# Nanobody edits against a DUF5348 domain-containing protein

Target, a DUF5348 domain-containing protein from Eubacteriales: MIRKGYLAYNHRYSRYEIVFSTDETYMLHCGDCFSIYDTDSGHYVPTRIEYDTNWYLIGTSLKTGALVKINM

Starting nanobody, numbered sequentially: QVQLVESGGGLVQAGGSLRLSCAASGFTYDVYVTHWYRQAPGKEREWVAAITSVGGYTHYADSVKGRFTISRDNAKNTVYLQMNSLKPEDTAVYYCNVDLLGDDTEESNYWGQGTQVTVSA

The predicted pose of the binder on its target:
Amino acid sequence: MIRKGYLAYNHRYSRYEIVFSTDETYMLHCGDCFSIYDTDSGHYVPTRIEYDTNWYLIGTSLKTGALVKINM
Amino acid sequence: QVQLVESGGGLVQAGGSLRLSCAASGFTYDVYVTHWYRQAPGKEREWVAAITSVGGYTHYADSVKGRFTISRDNAKNTVYLQMNSLKPEDTAVYYCNVDLLGDDTEESNYWGQGTQVTVSA
């Protein structure tokens, strides 16, 4: 099932999460794959989140509030 | 049904200001993203700014950072784009877009009709 949400930083757990609603989030872990909306192209592009000193995304910028889709 | 109504466009001299509004109705989702896009004649539609309905996270295109501010009035279910220090290159039709979050099994992306902004030299 594809779910659409936005990225937020969870300060309590020092991890990014995907927010789907006020009651439902998904805490991200290293190696989690999802698509992020690239506003320049108007398309979702695939990425993966990782951690090395800081959280980062493969091939794109990590931005709080960015639109994402994840298959779960 | 989802309705988005933009307003606040007009003619302004360079260096001036305008405030655009996007009034939204007709949906029950509590978490969504409102975007502003713009399209100048002969150009591709360009993303301008976004704000989340919860948390108030804002993002801006580099071309408008420091000049434009997106904000939200939850009581009115309205999103604003405050445009300051306007330049002739900001001339475009400005569109509001709402992206409803959650399950992606339904059509969840909606557009307004647009409002014209014209900035004269």

All structures and binding effects here are computed predictions; none are measured.

## Aspartate 103 to lysine

Problem: What happens when the nanobody's Asp103, in CDR3, becomes lysine?

Solution: Predicted binding is about the same, so the starting design stays. Asp103 forms a salt bridge with target Arg3, which lysine only brushes. That bridge appears dispensable.

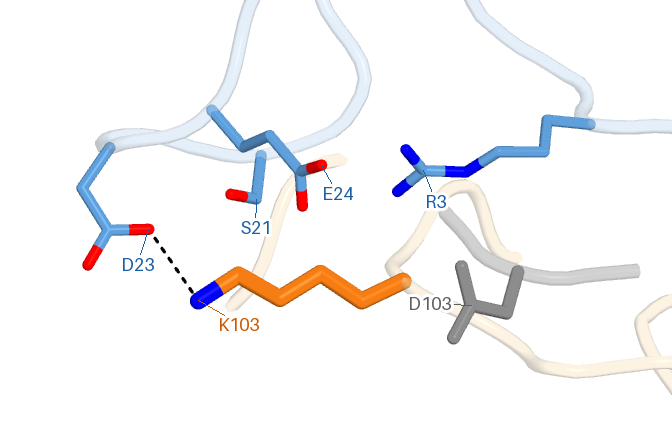
Aspartate 103 to lysine near Arg3, with the old side chain gray, the new orange and target residues blue. These views use one predicted model apiece and draw its polar contacts as dashes; the discussion ignores those that don't recur across predictions.

## Valine 33 to asparagine

Problem: How does asparagine at CDR1 position 33 compare with valine?

Solution: It is predicted to destabilize the complex and is dropped. Val33 rests against target Leu67, whereas the mutant has no reliable docking arrangement. A polar amide probably suits this hydrophobic spot poorly.

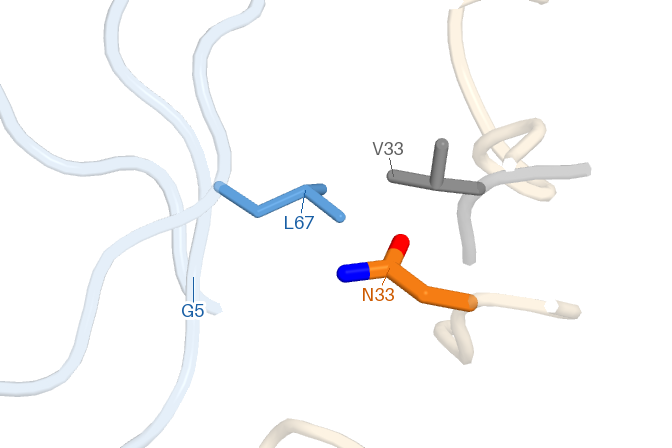
Valine 33 to asparagine, beside target Gly5 and Leu67.

## Tyrosine 57 to isoleucine

Problem: What does isoleucine do in place of CDR2's Tyr57?

Solution: The modelled interaction gets weaker, so tyrosine stays. Its ring lies against target Tyr6, Ala8, Thr64 and Gly65, a patch that branched isoleucine may be unable to cover. The mutant's placement is uncertain.

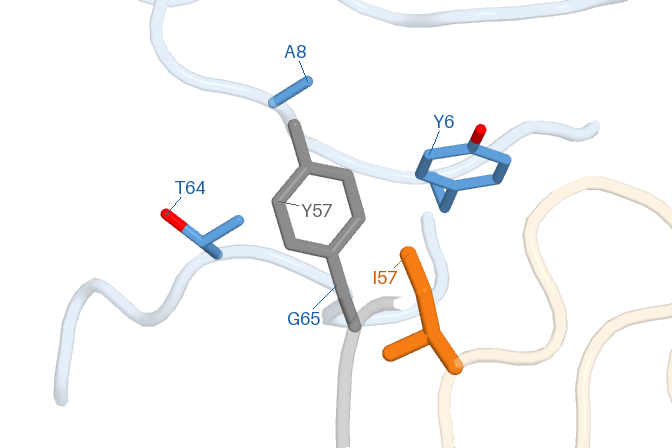
Tyrosine 57 to isoleucine, with target Tyr6, Ala8, Thr64 and Gly65.

## Leucine 101 to isoleucine

Problem: Does swapping CDR3's Leu101 for its isomer matter?

Solution: The edit is computed to be neutral and is not kept. Both side chains meet target Lys4 and Gly5, but isoleucine trades Tyr6 for Phe20 and Leu67. Elsewhere the binder gains packing on Gly65 and loses hydrogen bonds to Thr22 and Lys4, changes that may offset each other.

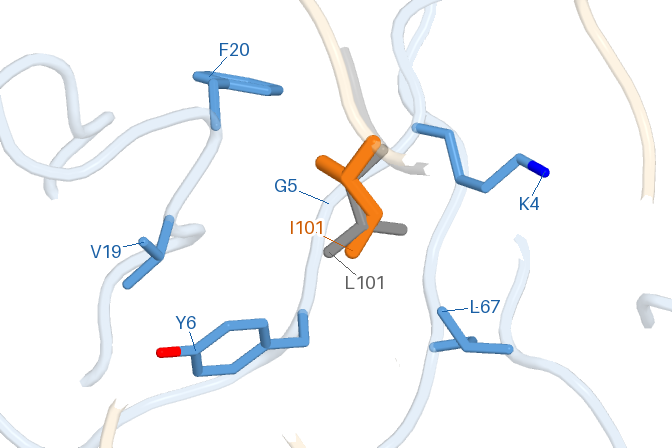
Leucine 101 to isoleucine, among target Lys4, Tyr6, Phe20 and Leu67.

## Aspartate 30 to tyrosine, histidine 59 to glutamine

Problem: How do these CDR1 and CDR2 edits fare together?

Solution: Predicted binding hardly moves, and neither is adopted. Tyr30 loses aspartate's hydrogen bond to target Thr22. His59 packs against target Lys63 and Gly65 and bonds to Thr64's backbone, while glutamine merely grazes that area. These contacts seem nonessential.

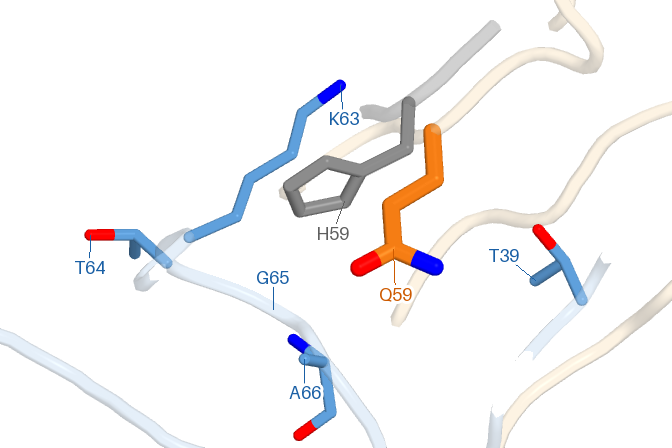
Histidine 59 to glutamine, near target Thr39, Lys63, Thr64 and Gly65.

## Leucine 100 to proline

Problem: What follows from proline at CDR3 position 100?

Solution: The modelled interaction is about as strong, and leucine stays. Either residue only skims target Lys4, which may explain the tolerance, although binder Ser108 loses its hydrogen bond to that lysine.

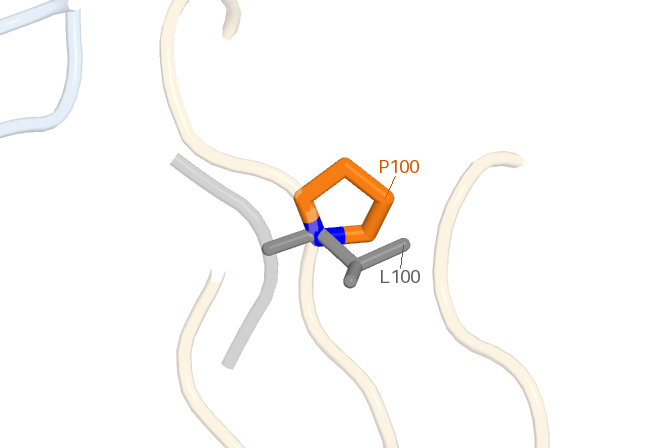
Leucine 100 to proline, with no target residue close enough to draw.

## Tyrosine 57 to arginine

Problem: How does arginine fare at CDR2 position 57?

Solution: This mutant is predicted to bind worse and is discarded. No dependable pose replaces tyrosine's fit across target Tyr6, Ala8, Thr64 and Gly65. Together with isoleucine, this suggests the patch prefers a flat aromatic ring.

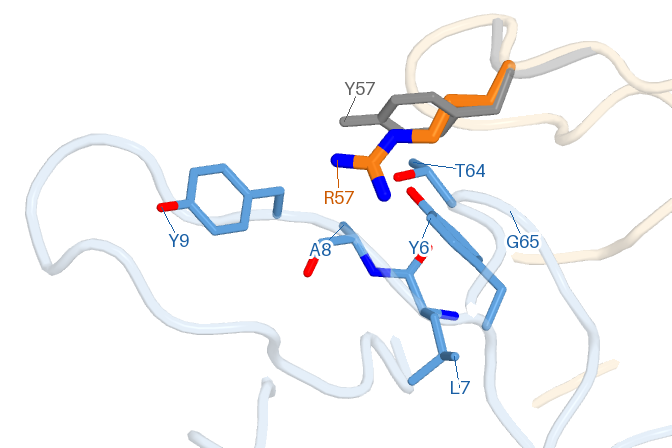
Tyrosine 57 to arginine, overlaid on the earlier pose near target Tyr6 and Thr64.

## Aspartate 103 to threonine

Problem: What if CDR3 position 103 carries uncharged threonine?

Solution: Predicted binding is essentially unchanged, so aspartate remains. Packing against target Met1 and Arg3 replaces the Arg3 salt bridge. As with lysine, charge seems to matter little here.

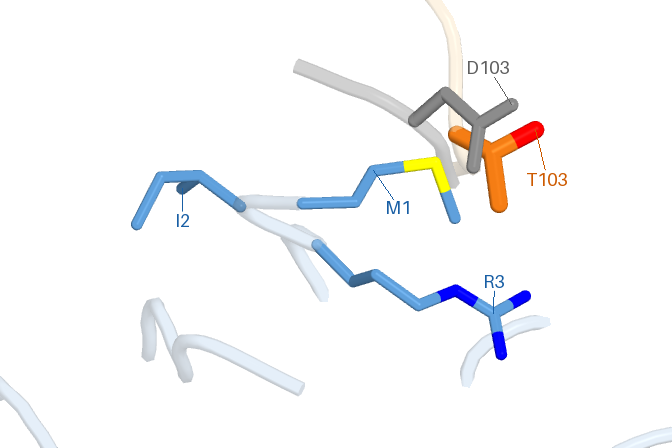
Aspartate 103 to threonine, beside target Met1, Ile2 and Arg3.

## Aspartate 30 to tyrosine, glycine 102 to asparagine

Problem: What results from pairing these CDR1 and CDR3 edits?

Solution: The pair is computed to be unfavorable and is dropped. Originally Asp30 bonds to target Thr22, and Gly102 pairs backbone to backbone with target Lys4; the mutant cannot be placed confidently. Tyr30 was tolerated in another pairing, casting suspicion on Asn102 without isolating it.

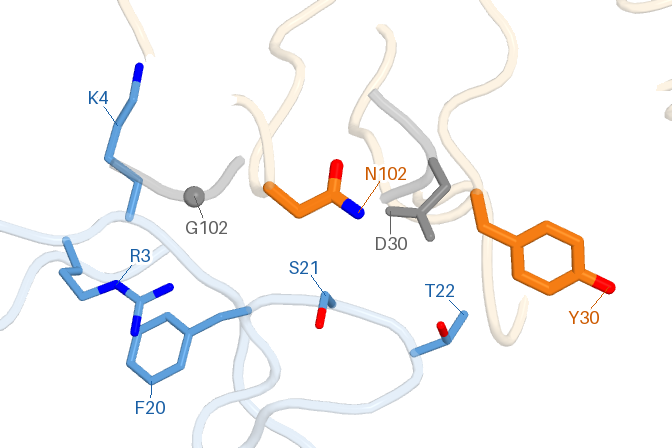
Glycine 102 to asparagine and aspartate 30 to tyrosine, near target Lys4 and Thr22.

## Aspartate 99 to tryptophan

Problem: How does tryptophan compare with CDR3's Asp99?

Solution: It is predicted to destabilize the complex, so aspartate stays. The edit removes the charge that forms a salt bridge with target Lys4 and leaves no trustworthy pose. Lost charge, added bulk or both could be responsible.

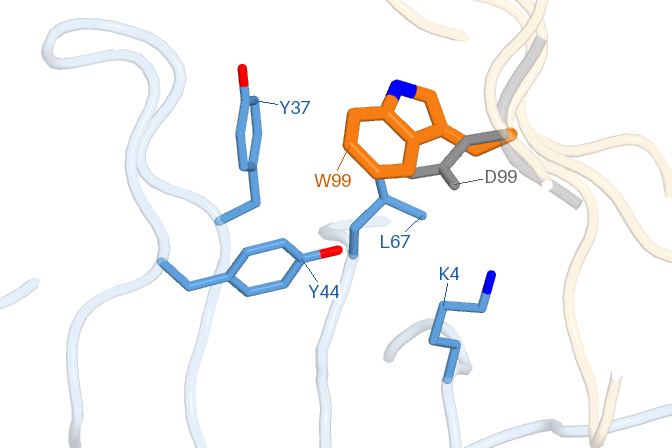
Aspartate 99 to tryptophan, with target Lys4, Tyr37, Tyr44 and Leu67.

## Glycine 102 to phenylalanine

Problem: What does phenylalanine alone do at CDR3 position 102?

Solution: The modelled interaction gets weaker, and glycine is retained. The mutant lacks a credible pose. Glycine's small size and flexibility probably allow the close backbone hydrogen bond with target Lys4.

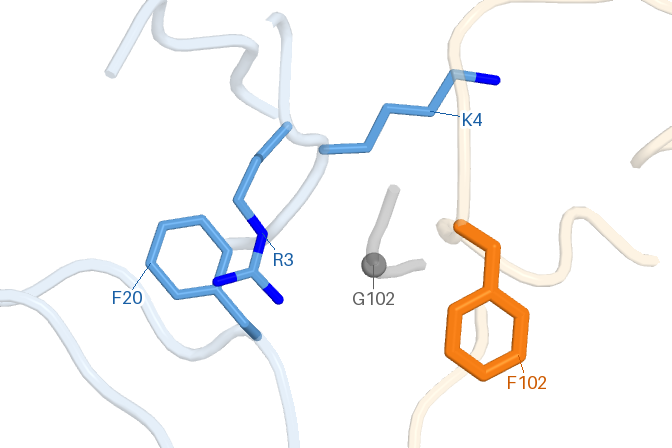
Glycine 102 to phenylalanine, near target Arg3, Lys4 and Phe20.

## Glycine 55 to aspartate

Problem: What does aspartate do in place of CDR2's Gly55?

Solution: It is predicted to stabilize the complex, making this mutant the best design so far. Glycine hardly reaches target Tyr6, while aspartate packs against it and forms a hydrogen bond. That plausibly outweighs binder Val54's lost backbone bond to Tyr6. Binder Thr52 also gains contact with target Gly65.

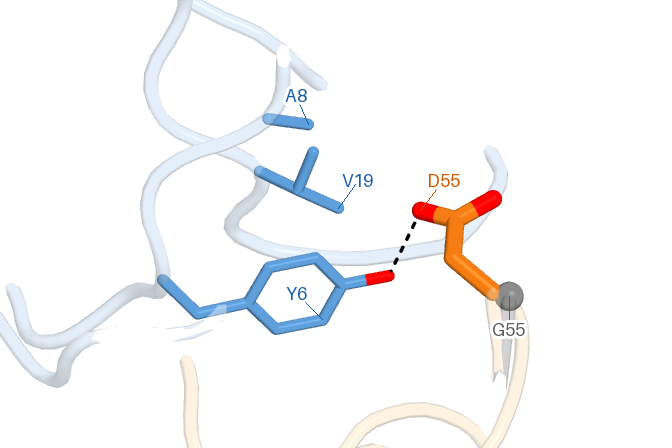
Glycine 55 to aspartate, beside target Tyr6, Ala8 and Val19.

## Glycine 102 to valine

Problem: With Asp55 in place, how does valine fare at CDR3 position 102?

Solution: The mutant is predicted to bind worse and is set aside. The backbone bond to target Lys4 disappears, as do binder Asp104's backbone bond to target Ile2 and Leu101's packing on target Tyr6. Even a modest side chain seems to dislodge the loop.

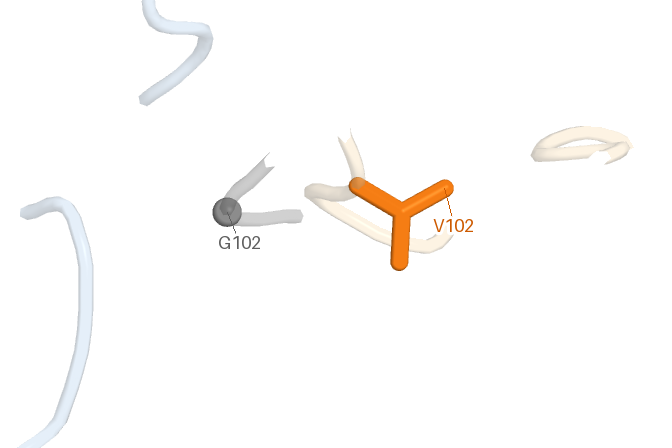
Glycine 102 to valine, with the old binder overlaid on the new pose.

## Asparagine 109 to threonine

Problem: What changes with threonine at CDR3 position 109?

Solution: The modelled interaction gets stronger, and this becomes the best design so far. Asparagine has no lasting target contact, but threonine hydrogen-bonds to target Lys4. That may explain the gain, though binder Asp104 stops packing against the lysine.

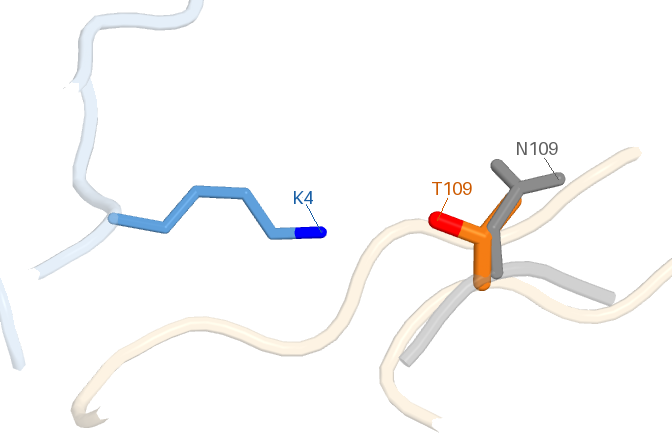
Asparagine 109 to threonine, beside target Lys4.

## Aspartate 30 to glutamate

Problem: Does lengthening the acid at CDR1 position 30 matter?

Solution: Predicted binding stays level with the best design so far, so aspartate remains. Asp30 now only brushes target Ser21 and Thr22, while glutamate packs against Thr22 and hydrogen-bonds to it. The added contact apparently counts for little.

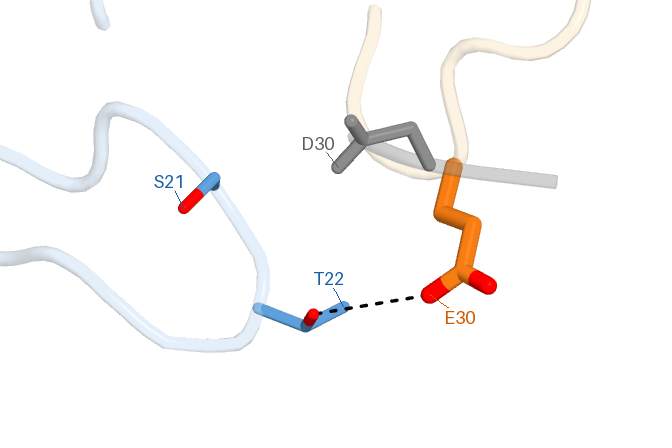
Aspartate 30 to glutamate, near target Ser21 and Thr22.

## Glycine 102 to serine, aspartate 104 to leucine

Problem: How do these CDR3 edits fare together?

Solution: The mutant is predicted to bind far worse and is discarded. Ser102 loses the backbone bond to target Lys4. Leu104 loses aspartate's backbone bond to target Ile2 and salt bridge with Lys69, and binder Thr109 releases Lys4. The loop seems to lose its hold, though the edits' shares cannot be separated.

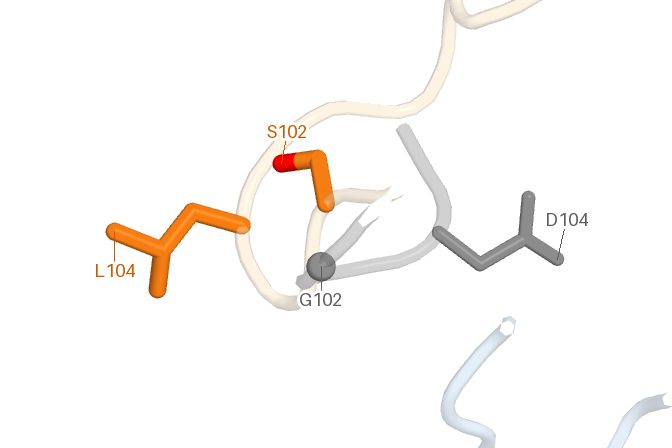
Aspartate 104 to leucine and glycine 102 to serine, with the old binder overlaid on the new pose.

## Tyrosine 29 to asparagine, valine 31 to alanine

Problem: What comes of shrinking these CDR1 side chains?

Solution: The modelled interaction gets much stronger, giving a new best design so far. Position 29 has no steady target contact either way. Val31 touches target Tyr6, Ser21 and Thr22, but alanine keeps only Ser21, while binder Asp30 gains a hydrogen bond to Thr22's backbone. The loop may settle more comfortably, but the contacts hardly explain so large a gain, and neither edit can be credited alone.

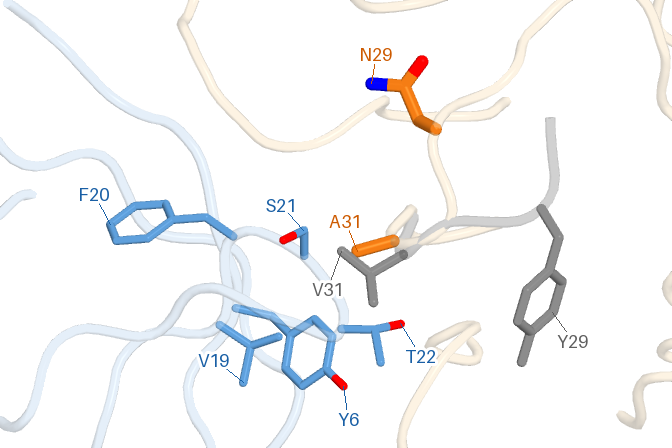
Valine 31 to alanine and tyrosine 29 to asparagine, near target Tyr6, Ser21 and Thr22.

## Valine 33 to alanine

Problem: What about shrinking CDR1's Val33?

Solution: The edit is computed to be neutral, and valine stays. Alanine keeps target Leu67 but loses Tyr6, while binder Leu101 now also reaches Leu67. Given the asparagine result, nonpolar character seems more important here than size.

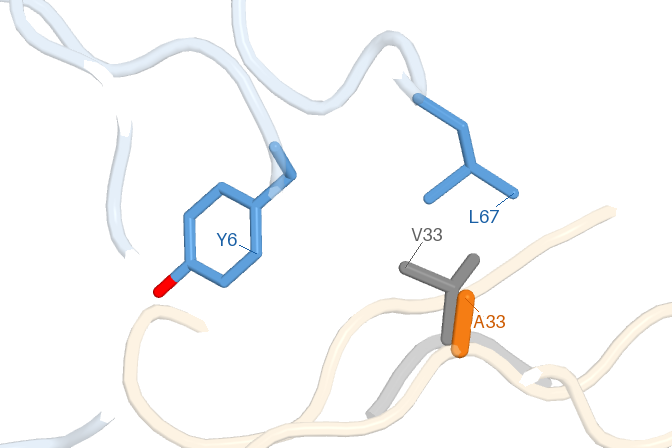
Valine 33 to alanine, beside target Tyr6 and Leu67.

## The final design

The best design overall carries tyrosine 29 to asparagine, valine 31 to alanine, glycine 55 to aspartate and asparagine 109 to threonine. It is predicted to bind far better than the start, with a confidently modelled interface.

Final sequence: QVQLVESGGGLVQAGGSLRLSCAASGFTNDAYVTHWYRQAPGKEREWVAAITSVDGYTHYADSVKGRFTISRDNAKNTVYLQMNSLKPEDTAVYYCNVDLLGDDTEESTYWGQGTQVTVSA

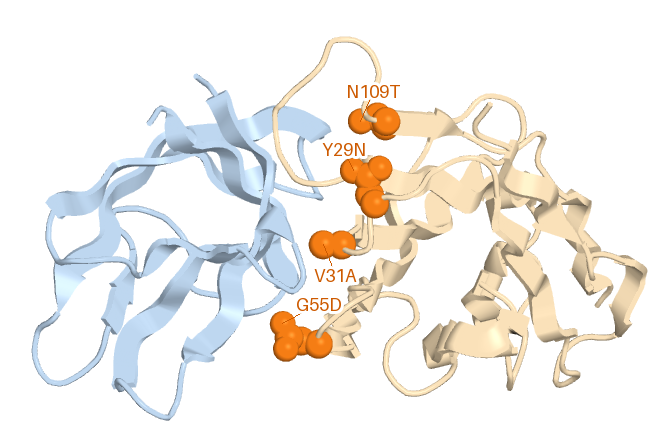
The final complex, target pale blue and binder pale orange, with changed side chains as orange spheres.

## What this target wants

The predictions favor a CDR3 that lies closely along the target's N-terminal strand, with Gly102 pairing with Lys4's backbone and Asp99 meeting its charge. Threonine is favored at binder position 109, although its bond to Lys4 is absent from the final model.

Around target Tyr6, they favor aromatic Tyr57 and hydrogen-bonding Asp55. Target Leu67 suits a small nonpolar residue at binder position 33, and Asn29 and Ala31 are favored as a pair, with Ala31 against target Ser21. Binder positions 30, 100 and 103 look tolerant, and 101 accepts leucine or isoleucine.

The predictions argue against replacing Gly102, whether alone or along with Asp104, and against isoleucine or arginine at 57, asparagine at 33 and tryptophan at 99.